The starting design was a nanobody modelled against a polymerase nucleotidyl transferase domain-containing protein, with CDR3 lying along a target helix and CDR1 beside the end of the target chain.

Target sequence: MPVRSLNSSVLKWPDKEAAVLSLLEWTKEIVKNRDDIVKVGYFGSYARGDWGVGSDLDIIVIVKKSEIPFDKRSAEWDTEGISVPVDLLVYTEEEYENMKTSNSGFCRAIEKEVEWIYPY

Starting nanobody, numbered sequentially rather than by an antibody scheme: QVQLVESGGGLVQAGGSLRLACIASGRISSNFAMAWFRQAPGKEREFVAAITLRDGSTYYGESVKGRFTISRDNAKNTVYLQMNRLKPEDTAVYFCAAAYAIPGISFTEGLAVFWGQGTQVTVSS

Modelled complex:
Amino acid sequence: MPVRSLNSSVLKWPDKEAAVLSLLEWTKEIVKNRDDIVKVGYFGSYARGDWGVGSDLDIIVIVKKSEIPFDKRSAEWDTEGISVPVDLLVYTEEEYENMKTSNSGFCRAIEKEVEWIYPY
Amino acid sequence: QVQLVESGGGLVQAGGSLRLACIASGRISSNFAMAWFRQAPGKEREFVAAITLRDGSTYYGESVKGRFTISRDNAKNTVYLQMNRLKPEDTAVYFCAAAYAIPGISFTEGLAVFWGQGTQVTVSS
């Protein structure tokens, strides 16, 4: 899918409520259709509250397992229903636990600001 | 998995009071609020009140502010809606919901993930 066009939304960038509601609906659909989703959350500017026009919604998904290399996982996911551009990270449960156990600076930053929306 | 069961609805005269209860079973993340919505015939579902699970903050729809009070009994996993000075326009089916409590976002039915079956409140003039 090409990068989401901003032409239709140039005068009307979705507010946080619209962006988050589209994420919630997207989440309901993926967990209905898959049994391997462990967690879904968002972080970054939308979670901190400092988003603006042009901000990407940073999404993290944790799945049970994956045969797809990390750098290719996000391309397997259709995020078209989310109303703003998306930066998607997909970790396996083992990968995410290893990052937490190793006290990764990146993992600490995510854990500080992430809003988990699944599991409910 | 999560089940919400409302009780306490019924028929009451205008000016009267009712107390609704919502008993939750199962686990609900602290990122949620327990909320009440209502729907009168032919109308959209309207937010009534919410109490956040994280810190107990309360929120009210404009039409009920000052008359309704939401509260929570953590020991019983129960949320209450005390409805005072009831008016005929309060007549509706009242639904308990577990809804996301997201900073800066007003409660709407789109935030609700779990719903109860509803309890009828009828206020006679």
């Amino acid at each position: 899918m090409p990068v989401r066009s901003l032409n239709s939304s140039v005068l009307k960038w979705p507010d946080k409520e619209a962006a988050v509601l589209s994420l919630l609906e997207w989440t309901k659909e993926i967990v209905k259709n898959r049994d391997d989703i462990v967690k879904v959350g968002y972080f970054g500017s939308y979670a901190r509250g400092d988003w603006g026009v042009g901000s990407d919604l940073d999404i993290i998904v944790i799945v049970k397992k994956s045969e797809i290399p990390f750098d290719k996982r996000s391309a397997e996911w259709d995020t078209e229903g989310i109303s703003v551009p998306v930066d998607l990270l997909v970790y396996t449960e083992e990968e995410y636990e290893n990052m937490k156990t190793s006290n990764s600076g990146f993992c600490r930053a995510i854990e500080k600001e992430v809003e988990w929306i699944y599991p409910y | 998995q999560v089940q919400l069961v409302e009780s306490g609805g019924g028929l009451v005269q205008a000016g009267g009071s009712l107390r609704l209860a919502c008993i939750a079973s199962g686990r609900i993340s602290s990122n949620f609020a327990m909320a009440w919505f209502r729907q009168a015939p032919g109308k959209e579902r309207e937010f009534v009140a919410a109490i956040t699970l994280r810190d107990g903050s309360t929120y009210y729809g404009e039409s009920v502010k000052g008359r309704f009070t939401i509260s929570r009994d953590n020991a019983k996993n129960t949320v209450y809606l005390q409805m005072n000075r009831l008016k005929p326009e309060d007549t509706a089916v009242y639904f308990c919901a577990a809804a996301y409590a997201i900073p800066g976002i007003s409660f709407t039915e789109g935030l609700a993930v779990f719903w109860g079956q509803g309890t009828q409140v009828t206020v006679s003039s």

In CDR3, Ile102, Pro103, Ile105 and Leu111 met the helix between Lys16 and Leu21, while Tyr100 reached from it to a strand. Both loops gathered around the target's terminal Tyr120. Every structure and effect described here was computed from a prediction of the interface, and none was measured.

The first round changed Val113 to Phe, at a CDR3 position that packed against the target's Tyr120. This was predicted to destabilize the complex severely. The variant had no reliable pose, so its contacts could not explain why.

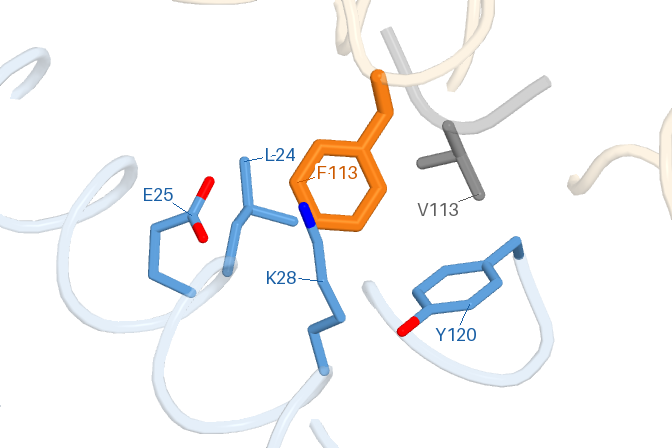
Val113 to Phe near Leu24, Lys28 and Tyr120, with the old side chain gray, the new one orange and target residues blue. Dashes in these pictures mark polar contacts in a single prediction; the discussion ignores those that don't recur across predictions.

Next came Val113 to Trp, replacing the same contact with Tyr120. The modelled interaction stayed about as strong, and valine was kept. Tryptophan reached the target's Leu24, Thr27, Lys28, Val31, Tyr118 and Tyr120, but the binder's Tyr100 lost its hydrogen bond to the Ile117 backbone. Gains and losses may have cancelled.

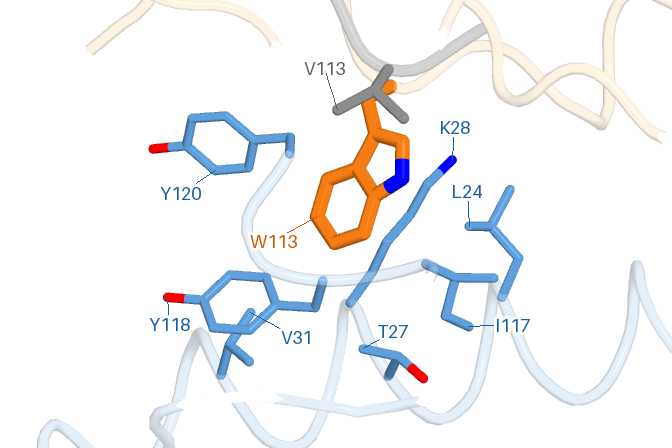
Val113 to Trp among the target's Leu24, Lys28, Tyr118 and Tyr120.

Round three changed Ser29 to Leu in CDR1. The serine rested against the target's Tyr120, their backbones joined by a hydrogen bond. The variant was predicted to bind far more weakly and could not be placed with confidence. Leucine may have fitted poorly so close to the target backbone.

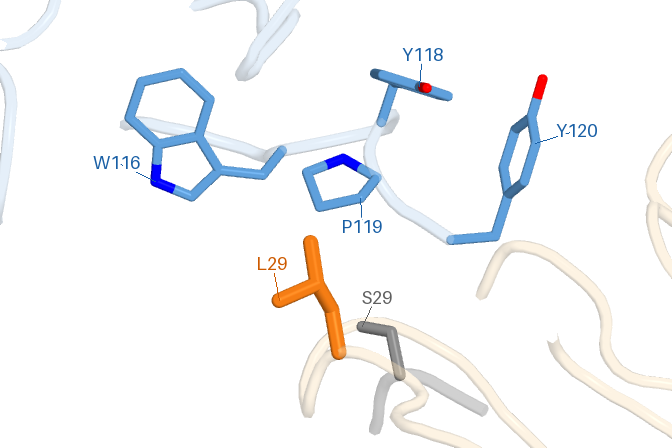
Ser29 to Leu beside the target's Pro119 and Tyr120.

Ile105 to Val shortened a CDR3 side chain that lay across Lys16, Glu17 and Val20 on the target helix. The modelled interaction got weaker and the pose became uncertain. Isoleucine's extra carbon probably helped cover this patch.

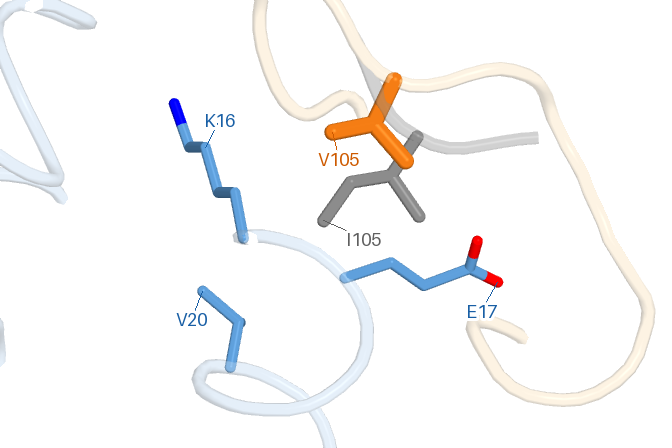
Ile105 to Val with the target's Lys16, Glu17 and Val20.

Round five tried Ser29 to Phe, again replacing the serine that touched and hydrogen-bonded to Tyr120. Predicted stability fell sharply, leaving no dependable pose. As with leucine, hydrophobic bulk alone did not seem to suit this spot in the starting design.

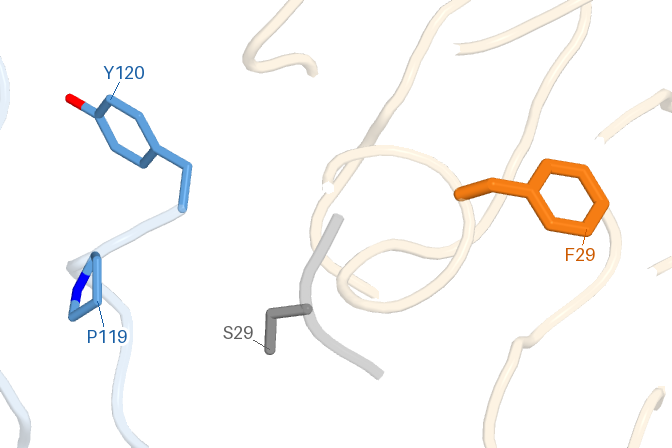
Ser29 to Phe, laid onto the earlier design's pose, near the target's Pro119 and Tyr120.

Ala112 to Asn altered a CDR3 residue that only grazed the target's Lys28. The change was predicted to destabilize the complex, and the binder's placement was unclear. So slight a contact does not explain the loss, though asparagine might have disturbed the loop's shape.

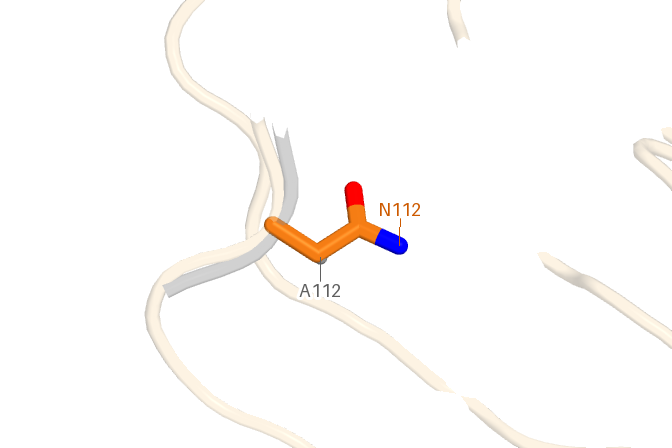
Ala112 to Asn, laid onto the earlier design's pose, with no target residue close enough to draw.

Round seven changed Phe114 to His, swapping a CDR3 ring that leaned on the target's Tyr120. Predicted binding was essentially unchanged, so phenylalanine stayed. Histidine hardly reached Tyr120, and the binder's Tyr100 traded its contacts with Leu24 and the Ile117 backbone for Val20 and a hydrogen bond to Tyr42. That adjustment may have compensated for the looser ring contact.

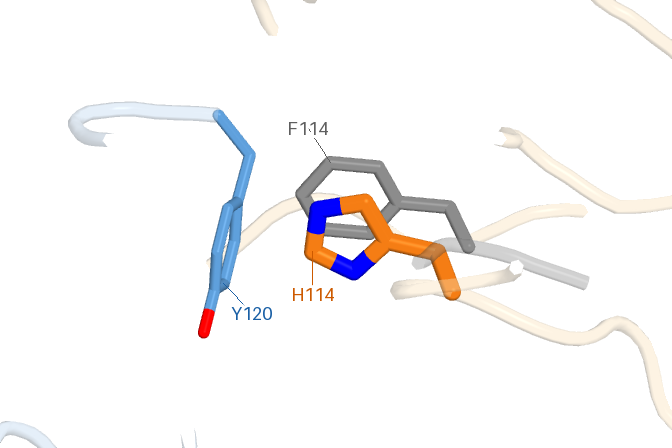
Phe114 to His next to the target's Tyr120.

Tyr100 to Arg replaced the CDR3 ring that sat against the target's Leu24, Ile117 and Tyr120 and hydrogen-bonded to the Ile117 backbone. The modelled interaction got much weaker, and no convincing pose emerged. A flexible, charged side chain was probably a poor match for this largely hydrophobic site.

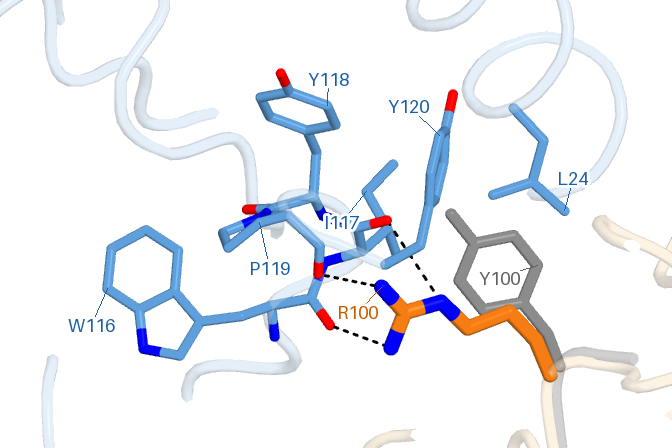
Tyr100 to Arg with the target's Leu24, Ile117 and Tyr120.

Round nine returned to the valine touching the target's Tyr120, with Val113 to Tyr. It was predicted to bind far more weakly, without a trustworthy pose. Size alone cannot explain the pattern here, since the larger tryptophan was tolerated. Perhaps only its double ring reached enough surface to repay the disturbance.

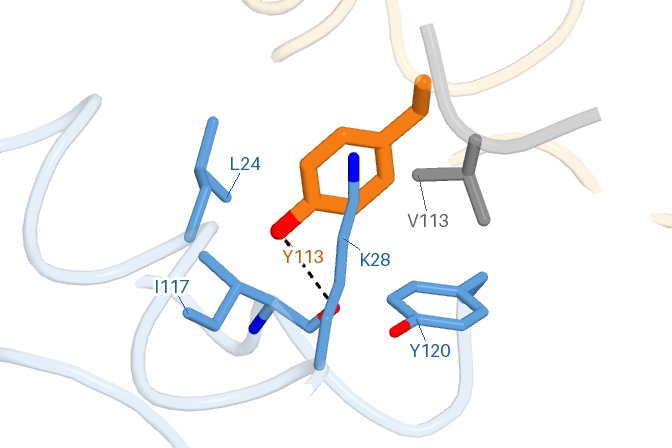
Val113 to Tyr near the target's Leu24, Lys28, Ile117 and Tyr120.

Gly110 to Arg added a side chain where CDR3 had just brushed the target's Leu21 and Lys28. This was predicted to stabilize the complex, and the variant became the best design so far. Arginine packed against Leu21, suggesting that its long carbon stem covered hydrophobic surface that glycine had left exposed.

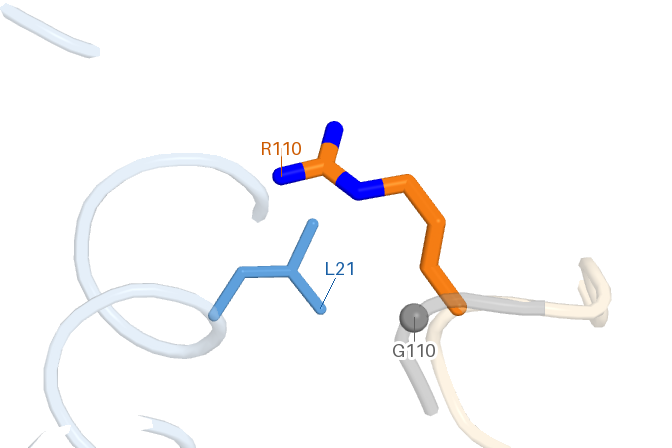
Gly110 to Arg beside the target's Leu21.

With Arg110 in place, round eleven changed Asn31 to Tyr in CDR1, where asparagine had hydrogen-bonded to the backbone of the target's Trp116. The modelled interaction got much stronger, and the change was carried forward. Tyrosine lay along Trp116, Ile117 and Tyr118 and hydrogen-bonded to the backbones of Tyr118 and Pro119. The binder's Ser29 also gained backbone partners at Pro119 and Tyr120. A ring with a polar tip likely suited a strand offering both hydrophobic surface and free backbone groups.

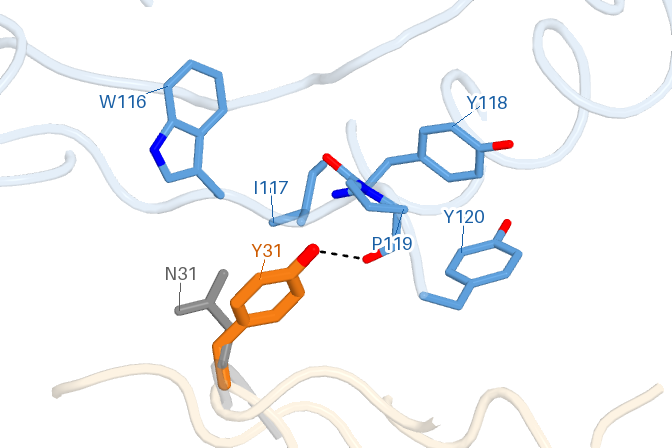
Asn31 to Tyr along the target's Trp116 through Tyr120.

Ser29 to Tyr followed, replacing a serine now hydrogen-bonded to the target backbone at Pro119 and Tyr120. The variant was predicted to bind more tightly and took over as the best design so far. Its ring packed on both residues, apparently outweighing the loss of those bonds, of Tyr31's bond to Tyr118 and of Tyr100's contact with Tyr120. The contrast with leucine and phenylalanine could reflect tyrosine's hydroxyl, or the presence of Tyr31 and Arg110, which those earlier variants lacked.

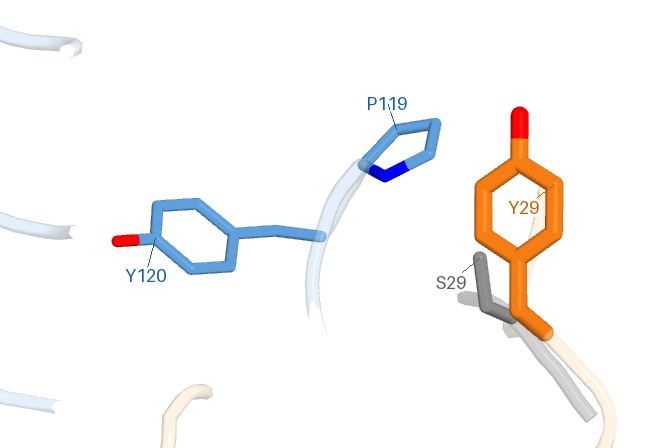
Ser29 to Tyr with the target's Pro119 and Tyr120.

In round thirteen, Tyr31 to Gly removed the binder ring that covered Trp116 and Ile117 and hydrogen-bonded to the Pro119 backbone. Predicted binding became far weaker, with the pose left in doubt. Glycine presumably left the strand uncovered and may have loosened CDR1.

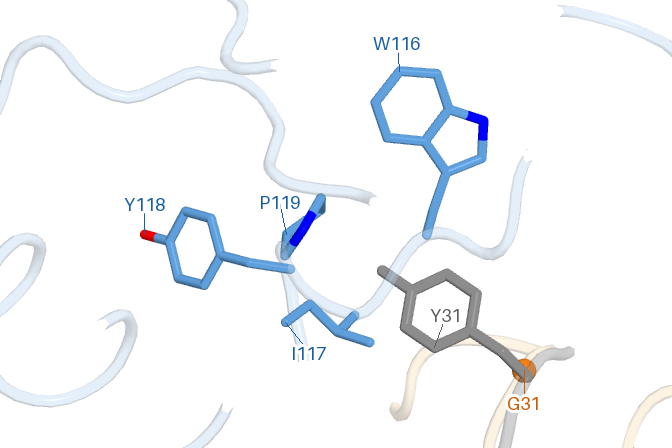
Tyr31 to Gly near the target's Trp116 through Pro119.

Tyr31 to Asn exchanged those same contacts for the original residue, with Tyr29 and Arg110 still present. This was predicted to destabilize the complex greatly, and the binder had no well-defined position. Hydrogen-bonding ability without the ring appeared insufficient, even with another tyrosine nearby.

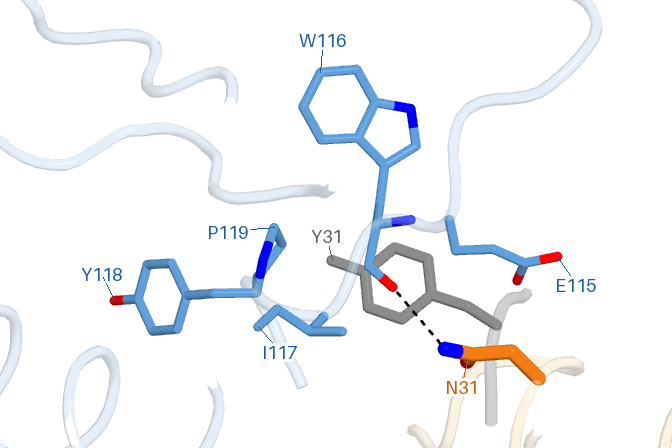
Tyr31 to Asn near the target's Glu115 through Pro119.

Round fifteen changed Pro103 to Tyr in CDR3. The proline touched the target's Glu115, and its backbone hydrogen-bonded to Lys16. The modelled interaction got far weaker. The Lys16 bond survived but the Glu115 contact vanished, and losing proline's rigidity may also have unsettled the loop.

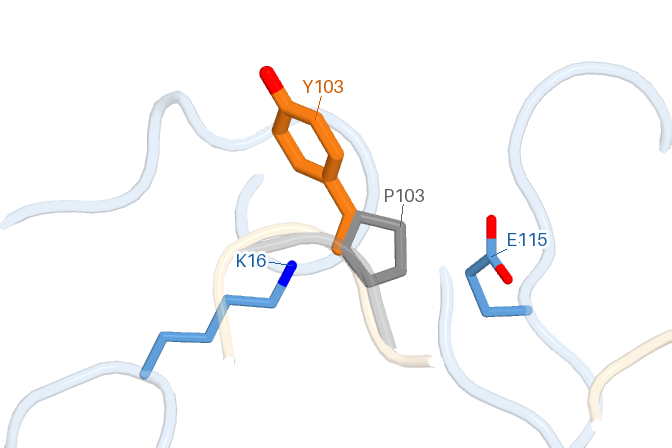
Pro103 to Tyr with the target's Lys16 and Glu115.

Leu111 to Tyr enlarged a CDR3 residue that by now only skimmed the target's Leu21 and Leu24. The variant was predicted to bind more weakly, so leucine remained. Tyrosine packed on both and on Glu17, which accepted its hydrogen bond and formed a salt bridge with the binder's Arg110. However, the binder's Ile105 lost contact with Val20, and that hydrophobic packing may have been worth more than the additions.

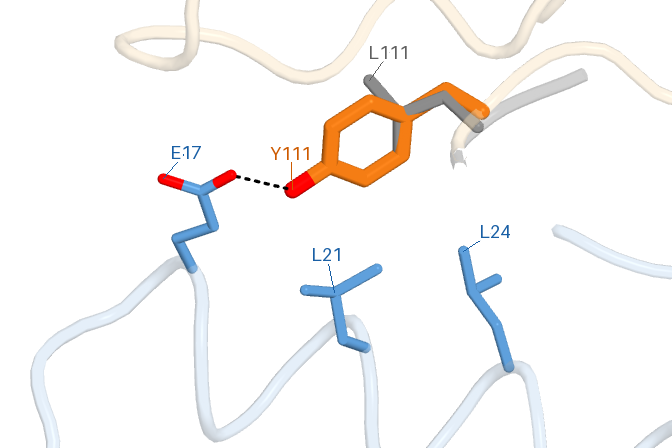
Leu111 to Tyr with the target's Glu17, Leu21 and Leu24.

The best design overall combined Gly110 to Arg, Asn31 to Tyr and Ser29 to Tyr. It had a confidently modelled interface and was predicted to bind far more tightly than the start.

Final sequence: QVQLVESGGGLVQAGGSLRLACIASGRIYSYFAMAWFRQAPGKEREFVAAITLRDGSTYYGESVKGRFTISRDNAKNTVYLQMNRLKPEDTAVYFCAAAYAIPGISFTERLAVFWGQGTQVTVSS

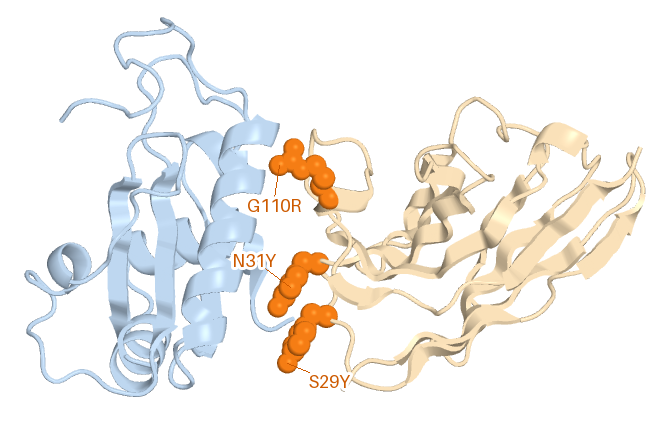
The whole final complex, with the target pale blue, the binder pale orange and the side chains that differ from the start as orange spheres.

The predictions favor a binder that covers both the target's helix and its terminal stretch, Trp116 to Tyr120. In CDR1, that means tyrosine at 31 for packing and backbone hydrogen bonding, joined by tyrosine at 29 against Pro119 and Tyr120. In CDR3, they favor Tyr100 bridging Leu24 and Ile117, a rigid Pro103, a full-length Ile105 over Val20 and a long side chain such as Arg110 on Leu21. The binder's Phe32, Ile102 and Arg54, which formed a salt bridge with Glu115, also contacted the target but were never varied.

Small residues suffice at 112 and 113, and 114 tolerates histidine. The predictions argue against glycine or asparagine at 31, arginine at 100, asparagine at 112, tyrosine at 103 or 111, and phenylalanine or tyrosine at 113. Leucine and phenylalanine at 29 were also disfavored, at least in the starting design. Extra contacts seem worthwhile only when they repay whatever they displace.